Fitting a minibinder to an Acinetobacter invasion associated locus B family protein

Let's begin with the surface the binder covers. Our target, an invasion associated locus B family protein from Acinetobacter, offers an exposed strand edge, with a helix on one side and a sheet face on the other. A 73-residue minibinder lays one of its strands along that edge and its helix across the sheet.

The target sequence is: MSKGPISILHVNHQYIVNIGEKHLKDNPAFIHIDNKEILQEREGLFRNGSELIKQFKGGNYAFTRFQNNKKQLIENKISLDGFTDAFNDMEAQFSKLGADRNYSF

The starting binder is: QEKEYPPRVFQIRSKDLGLPANIFKLYNKESEFSREEYKEILRSFLELVARRFGLEFELFEEDGRIYVNLRRR

Folding the sequences together gives this model.
């Protein structure tokens, strides 16, 4: 079954949110939380995702829709139960890494 | 076992940004994503970000850990 991940990247004091994966190029992805208005962005990439994250914290379900690069329509109903705790854990880990350090690998 | 999956949070290094970055996946069931699916989702996301922001990335795995290098094109 096709999946509809939601990805969050924290960088330079901003949040980038991506809805879905392997999008059909230039096609929109759509999301709405509970009964709120539908939001959309090209290939699901919300360059400033702060408002969307606020809705995740206050919501119960996210409803997502996108078309993948095989032209399949992918729709998901995603529970937001536990999102705030998971987000806070992510932020705690980000703080531990420090803004000015590089790790050698 | 779930310990063997990549962590939900990883460090992205960038010489041009100077800040680490975290990626958090939100989905209904963690077990729906195999390790390989997780890596594919991460790669798809990084490819999109790289294209849209004019960046280059390297993604590699060593000793069960995932590493990402990000830099301006």
């Amino acid at each position: 079954m096709s999946k509809g991940p939601i990805s969050i990247l924290h960088v330079n004091h901003q949040y980038i949110v991506n809805i879905g994966e392997k999008h059909l190029k230039d096609n929109p992805a759509f999301i709405h939380i509970d009964n709120k208005e539908i939001l959309q962005e090209r290939e699901g990439l919300f360059r400033n995702g702060s408002e969307l994250i606020k809705q995740f914290k206050g919501g119960n379900y996210a409803f997502t829709r996108f078309q993948n690069n095989k032209k399949q329509l992918i729709e998901n109903k995603i529970s937001l139960d536990g999102f705030t705790d998971a987000f806070n854990d992510m932020e705690a880990q980000f703080s531990k890494l420090g803004a000015d350090r590089n790790y050698s690998f | 076992q779930e310990k063997e999956y990549p962590p939900r949070v990883f460090q992205i290094r960038s010489k041009d940004l100077g800040l680490p970055a975290n990626i958090f996946k939100l989905y209904n069931k963690e077990s729906e994503f195999s390790r390989e699916e997780y890596k594919e989702i991460l790669r798809s996301f990084l490819e999109l970000v790289a294209r849209r922001f004019g960046l280059e990335f390297e993604l590699f795995e060593e000793d069960g850990r995932i590493y990402v290098n990000l830099r301006r094109r």

Every structure here is modelled, and every verdict on binding is a prediction rather than a measurement. Each trial mutates the best binder so far, which I call the reference, and mutations carry forward only when they improve on it.

We start with N22->S. The binder's N22 pairs its backbone with target H10 and rests against target M90 and F94. Between reference and variant, neither is predicted to bind better. Serine keeps all those contacts, so the asparagine amide seems dispensable.

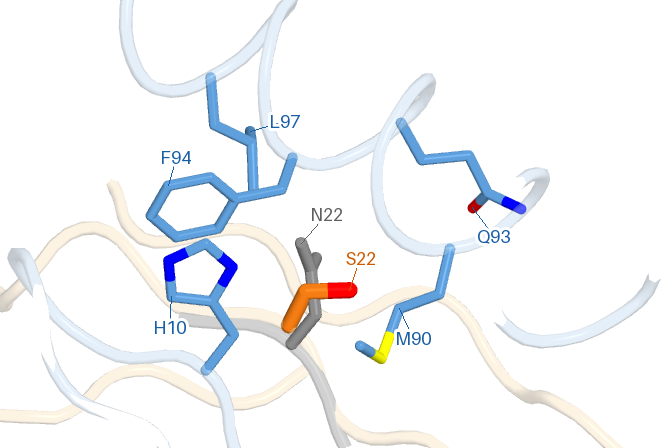
N22->S, with the old side chain gray, the new one orange, and target H10, M90 and F94 among the residues in blue. In every panel, a dashed line is a polar contact in that particular model; the text counts only contacts that most of the models share.

Next is R8->W, at a binder strand position with no lasting target contact. The prediction is that this is probably a neutral change. Tryptophan reaches target G82 and F83, while binder P20 leaves target G98. Added contact, it seems, need not bring a net gain.

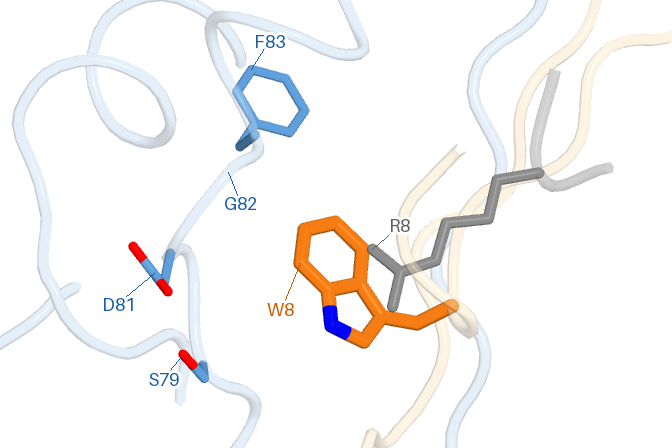
R8->W near target G82 and F83, with the old binder laid onto the new pose.

In the binder's helix, L48->Y replaces a leucine lying against target E43 and L45. This mutation is expected to lower affinity sharply. The variant cannot be placed reliably on the target, so I can only suggest that the ring is too bulky here.

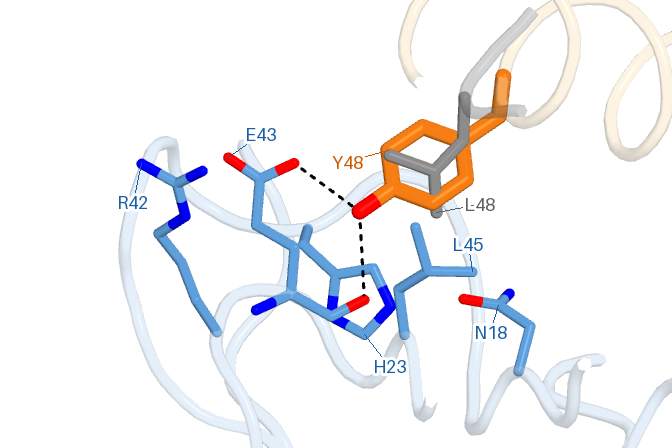
L48->Y beside target R42, E43 and L45.

Now take F24->P/L26->V/E37->S. Binder F24 and L26 pair with the backbones of target I8 and I6 and both touch target F83, while binder E37 forms a salt bridge with target K3. Against the reference, predicted affinity comes out far behind, with no trustworthy bound structure. Proline lacks the amide hydrogen used in strand pairing, which makes it a suspect, but this trial cannot separate the mutations.

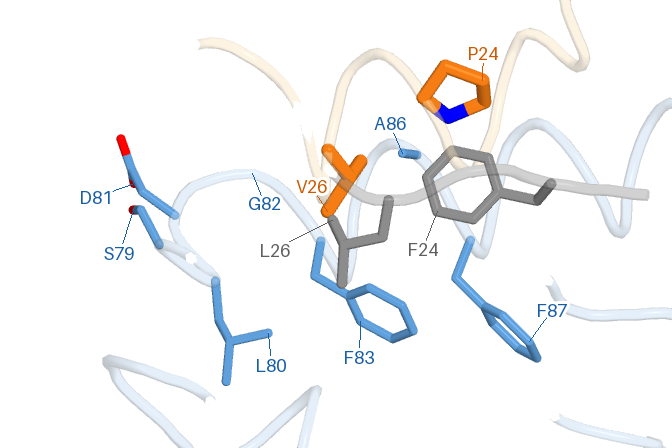
F24->P and L26->V near target F83, A86 and F87, with the variant laid onto the earlier pose.

V49->H changes a binder helix residue that only grazes target L45. Of the two designs, the reference is predicted to bind far better. The variant finds no dependable placement. Perhaps a larger, polar ring cannot fit where the helix meets the target's nonpolar sheet face.

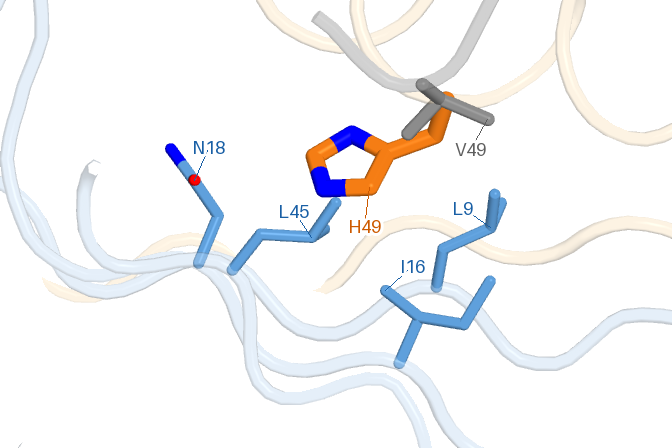
V49->H among target L9, I16, N18 and L45.

Back on the pairing strand, we try F24->M. The phenylalanine sits against target I8, F83, A86 and M90. The prediction marks this as probably a better binder, and it becomes the reference. Methionine keeps those contacts and the backbone pairing, and adds target F87. The binder shifts, bringing its V9 and Q11 onto the target helix. A flexible nonpolar chain may settle here more easily than a rigid ring.

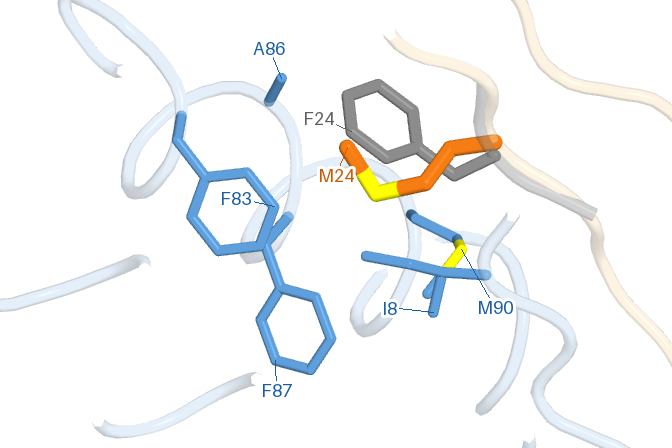
F24->M with target I8, F83, A86, F87 and M90.

P7->D alters a binder loop proline that touches target S79 and D81. It is expected to leave affinity about intact. Aspartate makes no persistent contact, while binder N28 gains a hydrogen bond to the backbone of target K77. The proline's contacts appear replaceable.

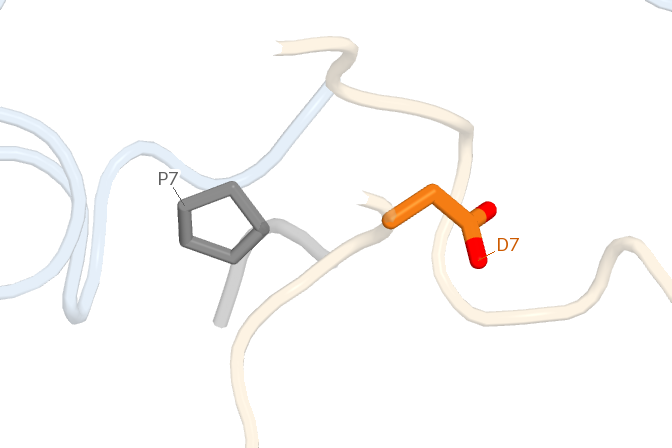
P7->D, with the old binder laid onto the new pose and no target residue close enough to draw.

F45->Y adds a hydroxyl to a ring in the binder's helix that lies over target S7, L9 and N18. Computed affinity falls far behind the reference. Tyrosine retains that packing and even hydrogen-bonds to the backbones of target L9 and I16, so its contacts don't explain the loss. Burying the hydroxyl may cost more than those bonds repay, and binder R52 also ends up near the similarly charged target R47.

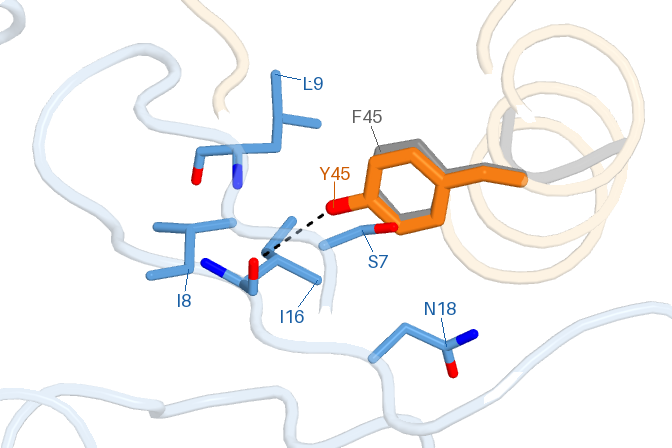
F45->Y against target S7, L9, I16 and N18.

Consider Y5->F/M24->F/Y27->F. Binder Y5 has no regular partner, M24 nestles between the target's strand and helix, and Y27 touches target P5. Here the better predicted binder is the reference. Binder F5 and F27 behave as before, but the pose moves, F24 holds no stable contact, and V9 and Q11 leave the target helix. Losing methionine is a plausible cause, given its earlier result alone, though the other mutations may contribute.

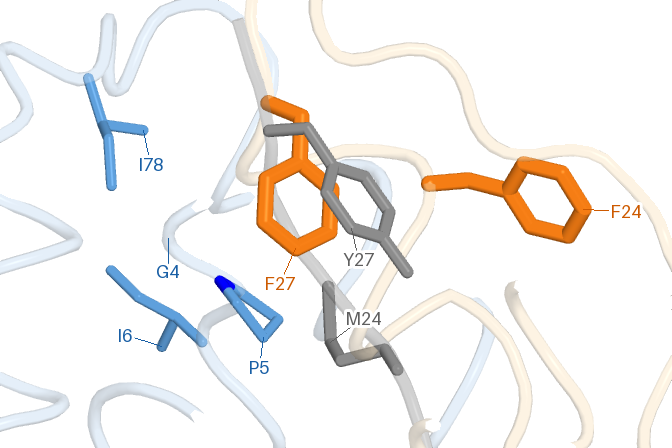
M24->F and Y27->F with target P5, I6 and I78, the old binder laid onto the new pose.

F53->A trims a ring in the binder's helix that covers target I16, L45 and R47. The computed verdict is probably a worse binder. Alanine reaches none of them, suggesting that this patch rewards a large nonpolar side chain.

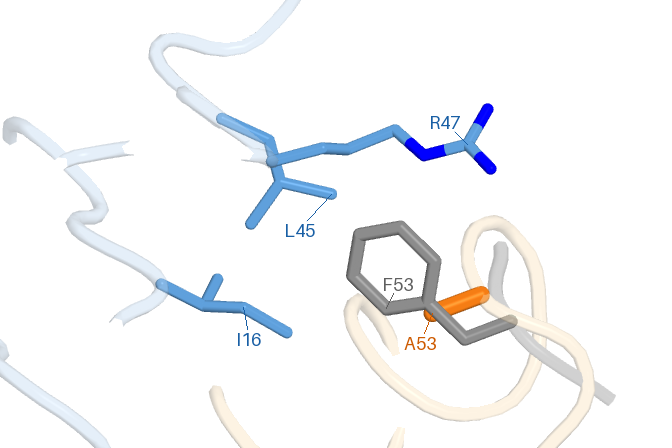
F53->A opposite target I16, L45 and R47.

Nearby, R51->Q removes a binder charge that pairs with target E43 but also sits near the positive target R42. Affinity is expected to stay about the same. Glutamine makes no lasting contact, so the lost attraction and the relieved repulsion may cancel.

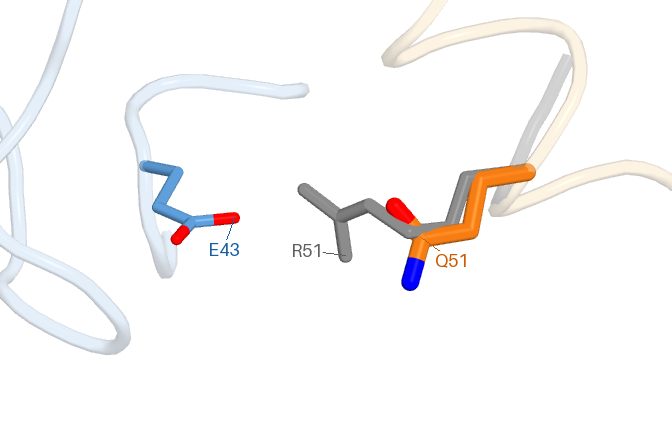
R51->Q beside target E43.

With N22->P we revisit the binder asparagine that pairs with target H10 and touches target M90. Its predicted affinity comes out behind the reference. Proline touches target L9, but the H10 bond disappears, the binder shifts, and its P20 loses backbone pairing with target N12. Since serine was tolerated, the likely problem is proline's backbone.

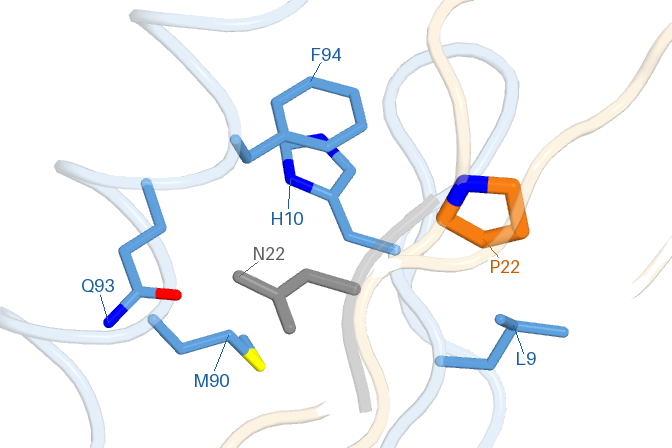
N22->P near target L9, H10 and M90.

N28->M replaces a binder loop residue that hydrogen-bonds to target N76. Of the pair, the reference is modelled as the better binder. Methionine merely brushes target N76 and I78, and the pose shifts, separating binder Y27 from target P5. The short polar side chain probably helps anchor this end of the strand.

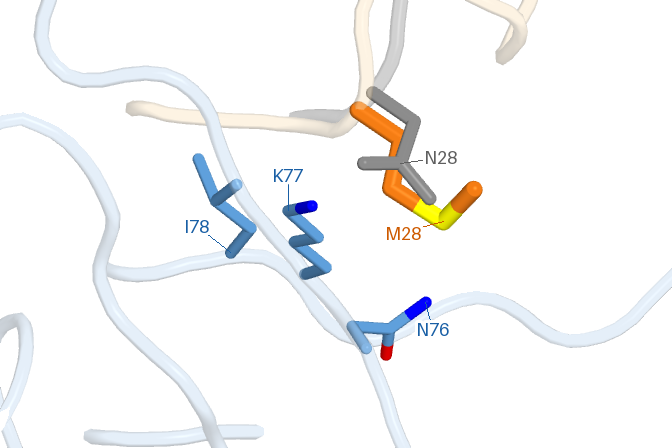
N28->M alongside target N76, K77 and I78.

At the strand's other end comes P20->S. This binder proline touches target N12 and F94 and bonds to the N12 backbone. The prediction is probably a much worse binder. Serine keeps that bond, touches target F94 and L97, and bonds to the backbone of target G98, but binder L70 leaves target L9 and V11. Proline's rigidity may organize packing beyond its own loop.

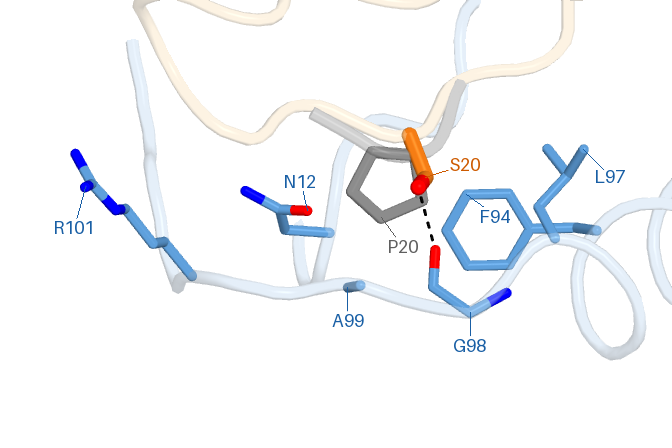
P20->S with target N12, F94, L97 and G98.

Next door, L19->E puts a charge where a binder leucine meets target V11. It is expected to lower affinity. Glutamate hydrogen-bonds to target H13 instead, while binder V9 and Q11 lose contacts with the target helix. The new bond apparently cannot replace the lost packing.

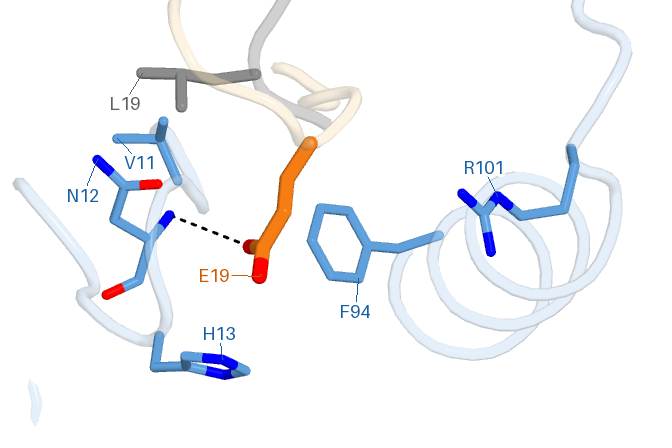
L19->E near target V11, N12 and H13.

Now P7->F/K25->L/F33->Y. Binder P7 touches target S79 and D81, binder K25 touches and hydrogen-bonds to target S7, and binder F33 leans on target K3. Predicted affinity comes out ahead, and this variant becomes the reference. The new F7 spreads over target L80, G82, F83 and A86, L25 still touches target S7 without the bond, and Y33 stays on target K3. Broader nonpolar coverage could explain the gain, but we cannot credit any single mutation.

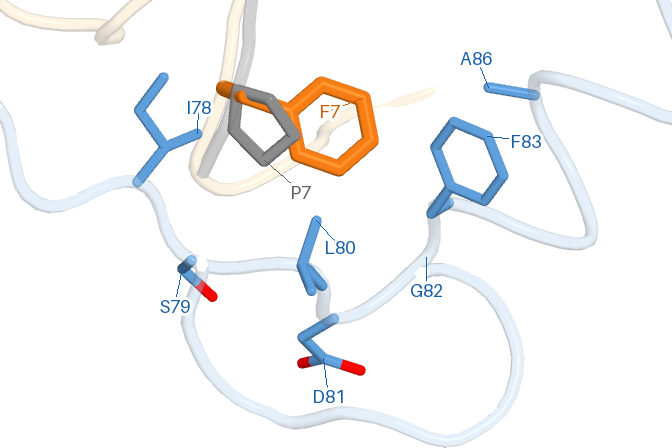
P7->F beside target L80, G82, F83 and A86.

L26->Y enlarges a binder strand residue that pairs with target I6 and fits against target I6, I78 and F83. Of the two, the reference is predicted to bind better. Tyrosine adds contact with target L80 and A86 and bonds to the backbones of target S79 and D81, but binder Y5, P6 and F7 each lose contact. It may be competing with the binder's own loop for space.

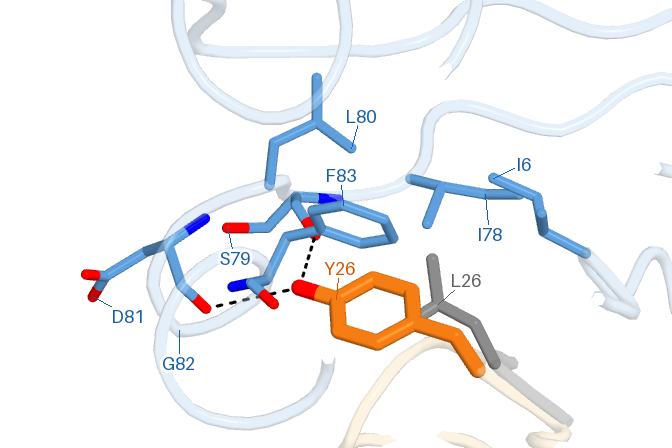
L26->Y among target I6, I78, S79, D81 and F83.

Then we have P20->V/N22->G/R35->V. Binder P20 touches target F94, binder N22 engages target H10, M90 and F94, and binder R35 touches target F105. The prediction reads as probably a far worse binder. V20 touches target F94 and G98, G22 keeps only its backbone pairing, and V35 has no regular partner. Lost packing and a looser backbone are plausible causes, though their shares are unknown.

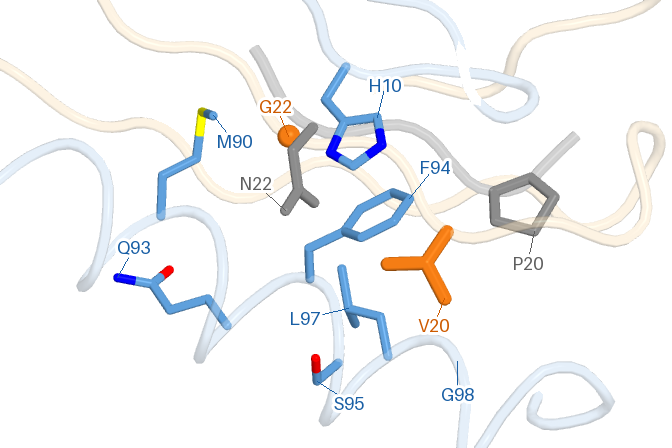
N22->G and P20->V with target H10, M90, F94 and G98.

N22->I changes that same binder asparagine, which pairs with target H10, bonds to the backbone of target M90, and lies against M90 and F94. It is expected to raise affinity greatly, and we carry it forward. Isoleucine preserves the H10 pairing and covers target M90, Q93, F94 and L97. A branched nonpolar side chain suits a strand and probably fills this helix face as serine, glycine and proline cannot.

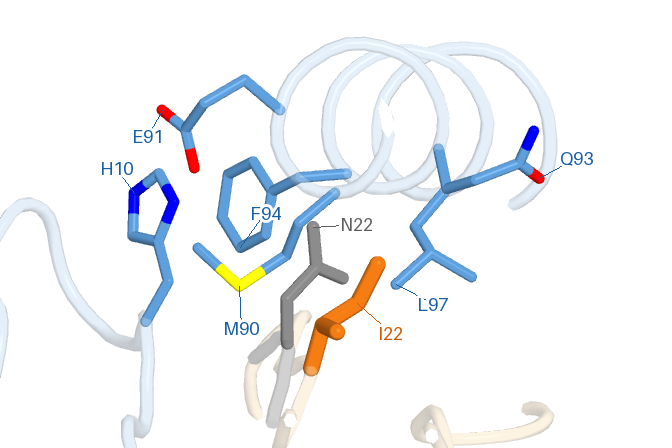
N22->I against target H10, M90, Q93, F94 and L97.

That gives us the best design overall, P7->F/N22->I/F24->M/K25->L/F33->Y, with a confidently modelled interface and far better predicted binding than the start.

Its sequence is: QEKEYPFRVFQIRSKDLGLPAIIMLLYNKESEYSREEYKEILRSFLELVARRFGLEFELFEEDGRIYVNLRRR

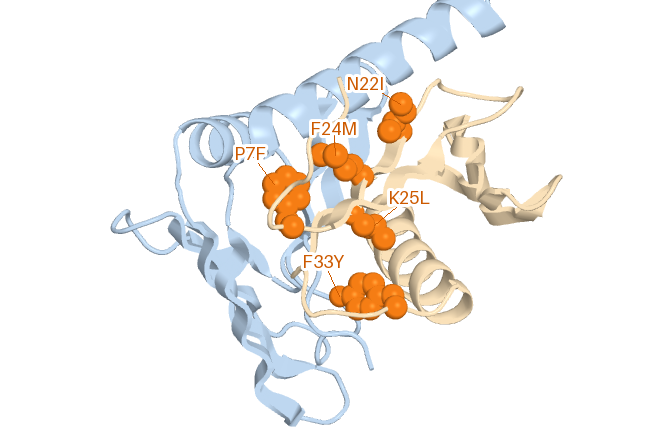
The whole final complex, with the target pale blue, the binder pale orange, and side chains that differ from the start as orange spheres.

So what does this target want? The predictions favor a binder strand whose positions 22, 24 and 26 pair with target H10, I8 and I6 and turn nonpolar side chains toward the target helix: branched isoleucine at 22, flexible methionine at 24, and leucine rather than tyrosine at 26. Around that strand they favor leucine at 19, proline at 20 and hydrogen-bonding asparagine at 28. Phenylalanine at binder position 7 is favored in company with L25 and Y33. On the target's sheet, they favor keeping the binder's nonpolar F45, L48, V49 and F53, while the charge at 51 appears optional.

The predictions disfavor proline within the pairing strand, larger or more polar groups at binder positions 45, 48 and 49, and removing the ring at 53. They also caution against judging a mutation by its new hydrogen bonds before checking what packing it gives up.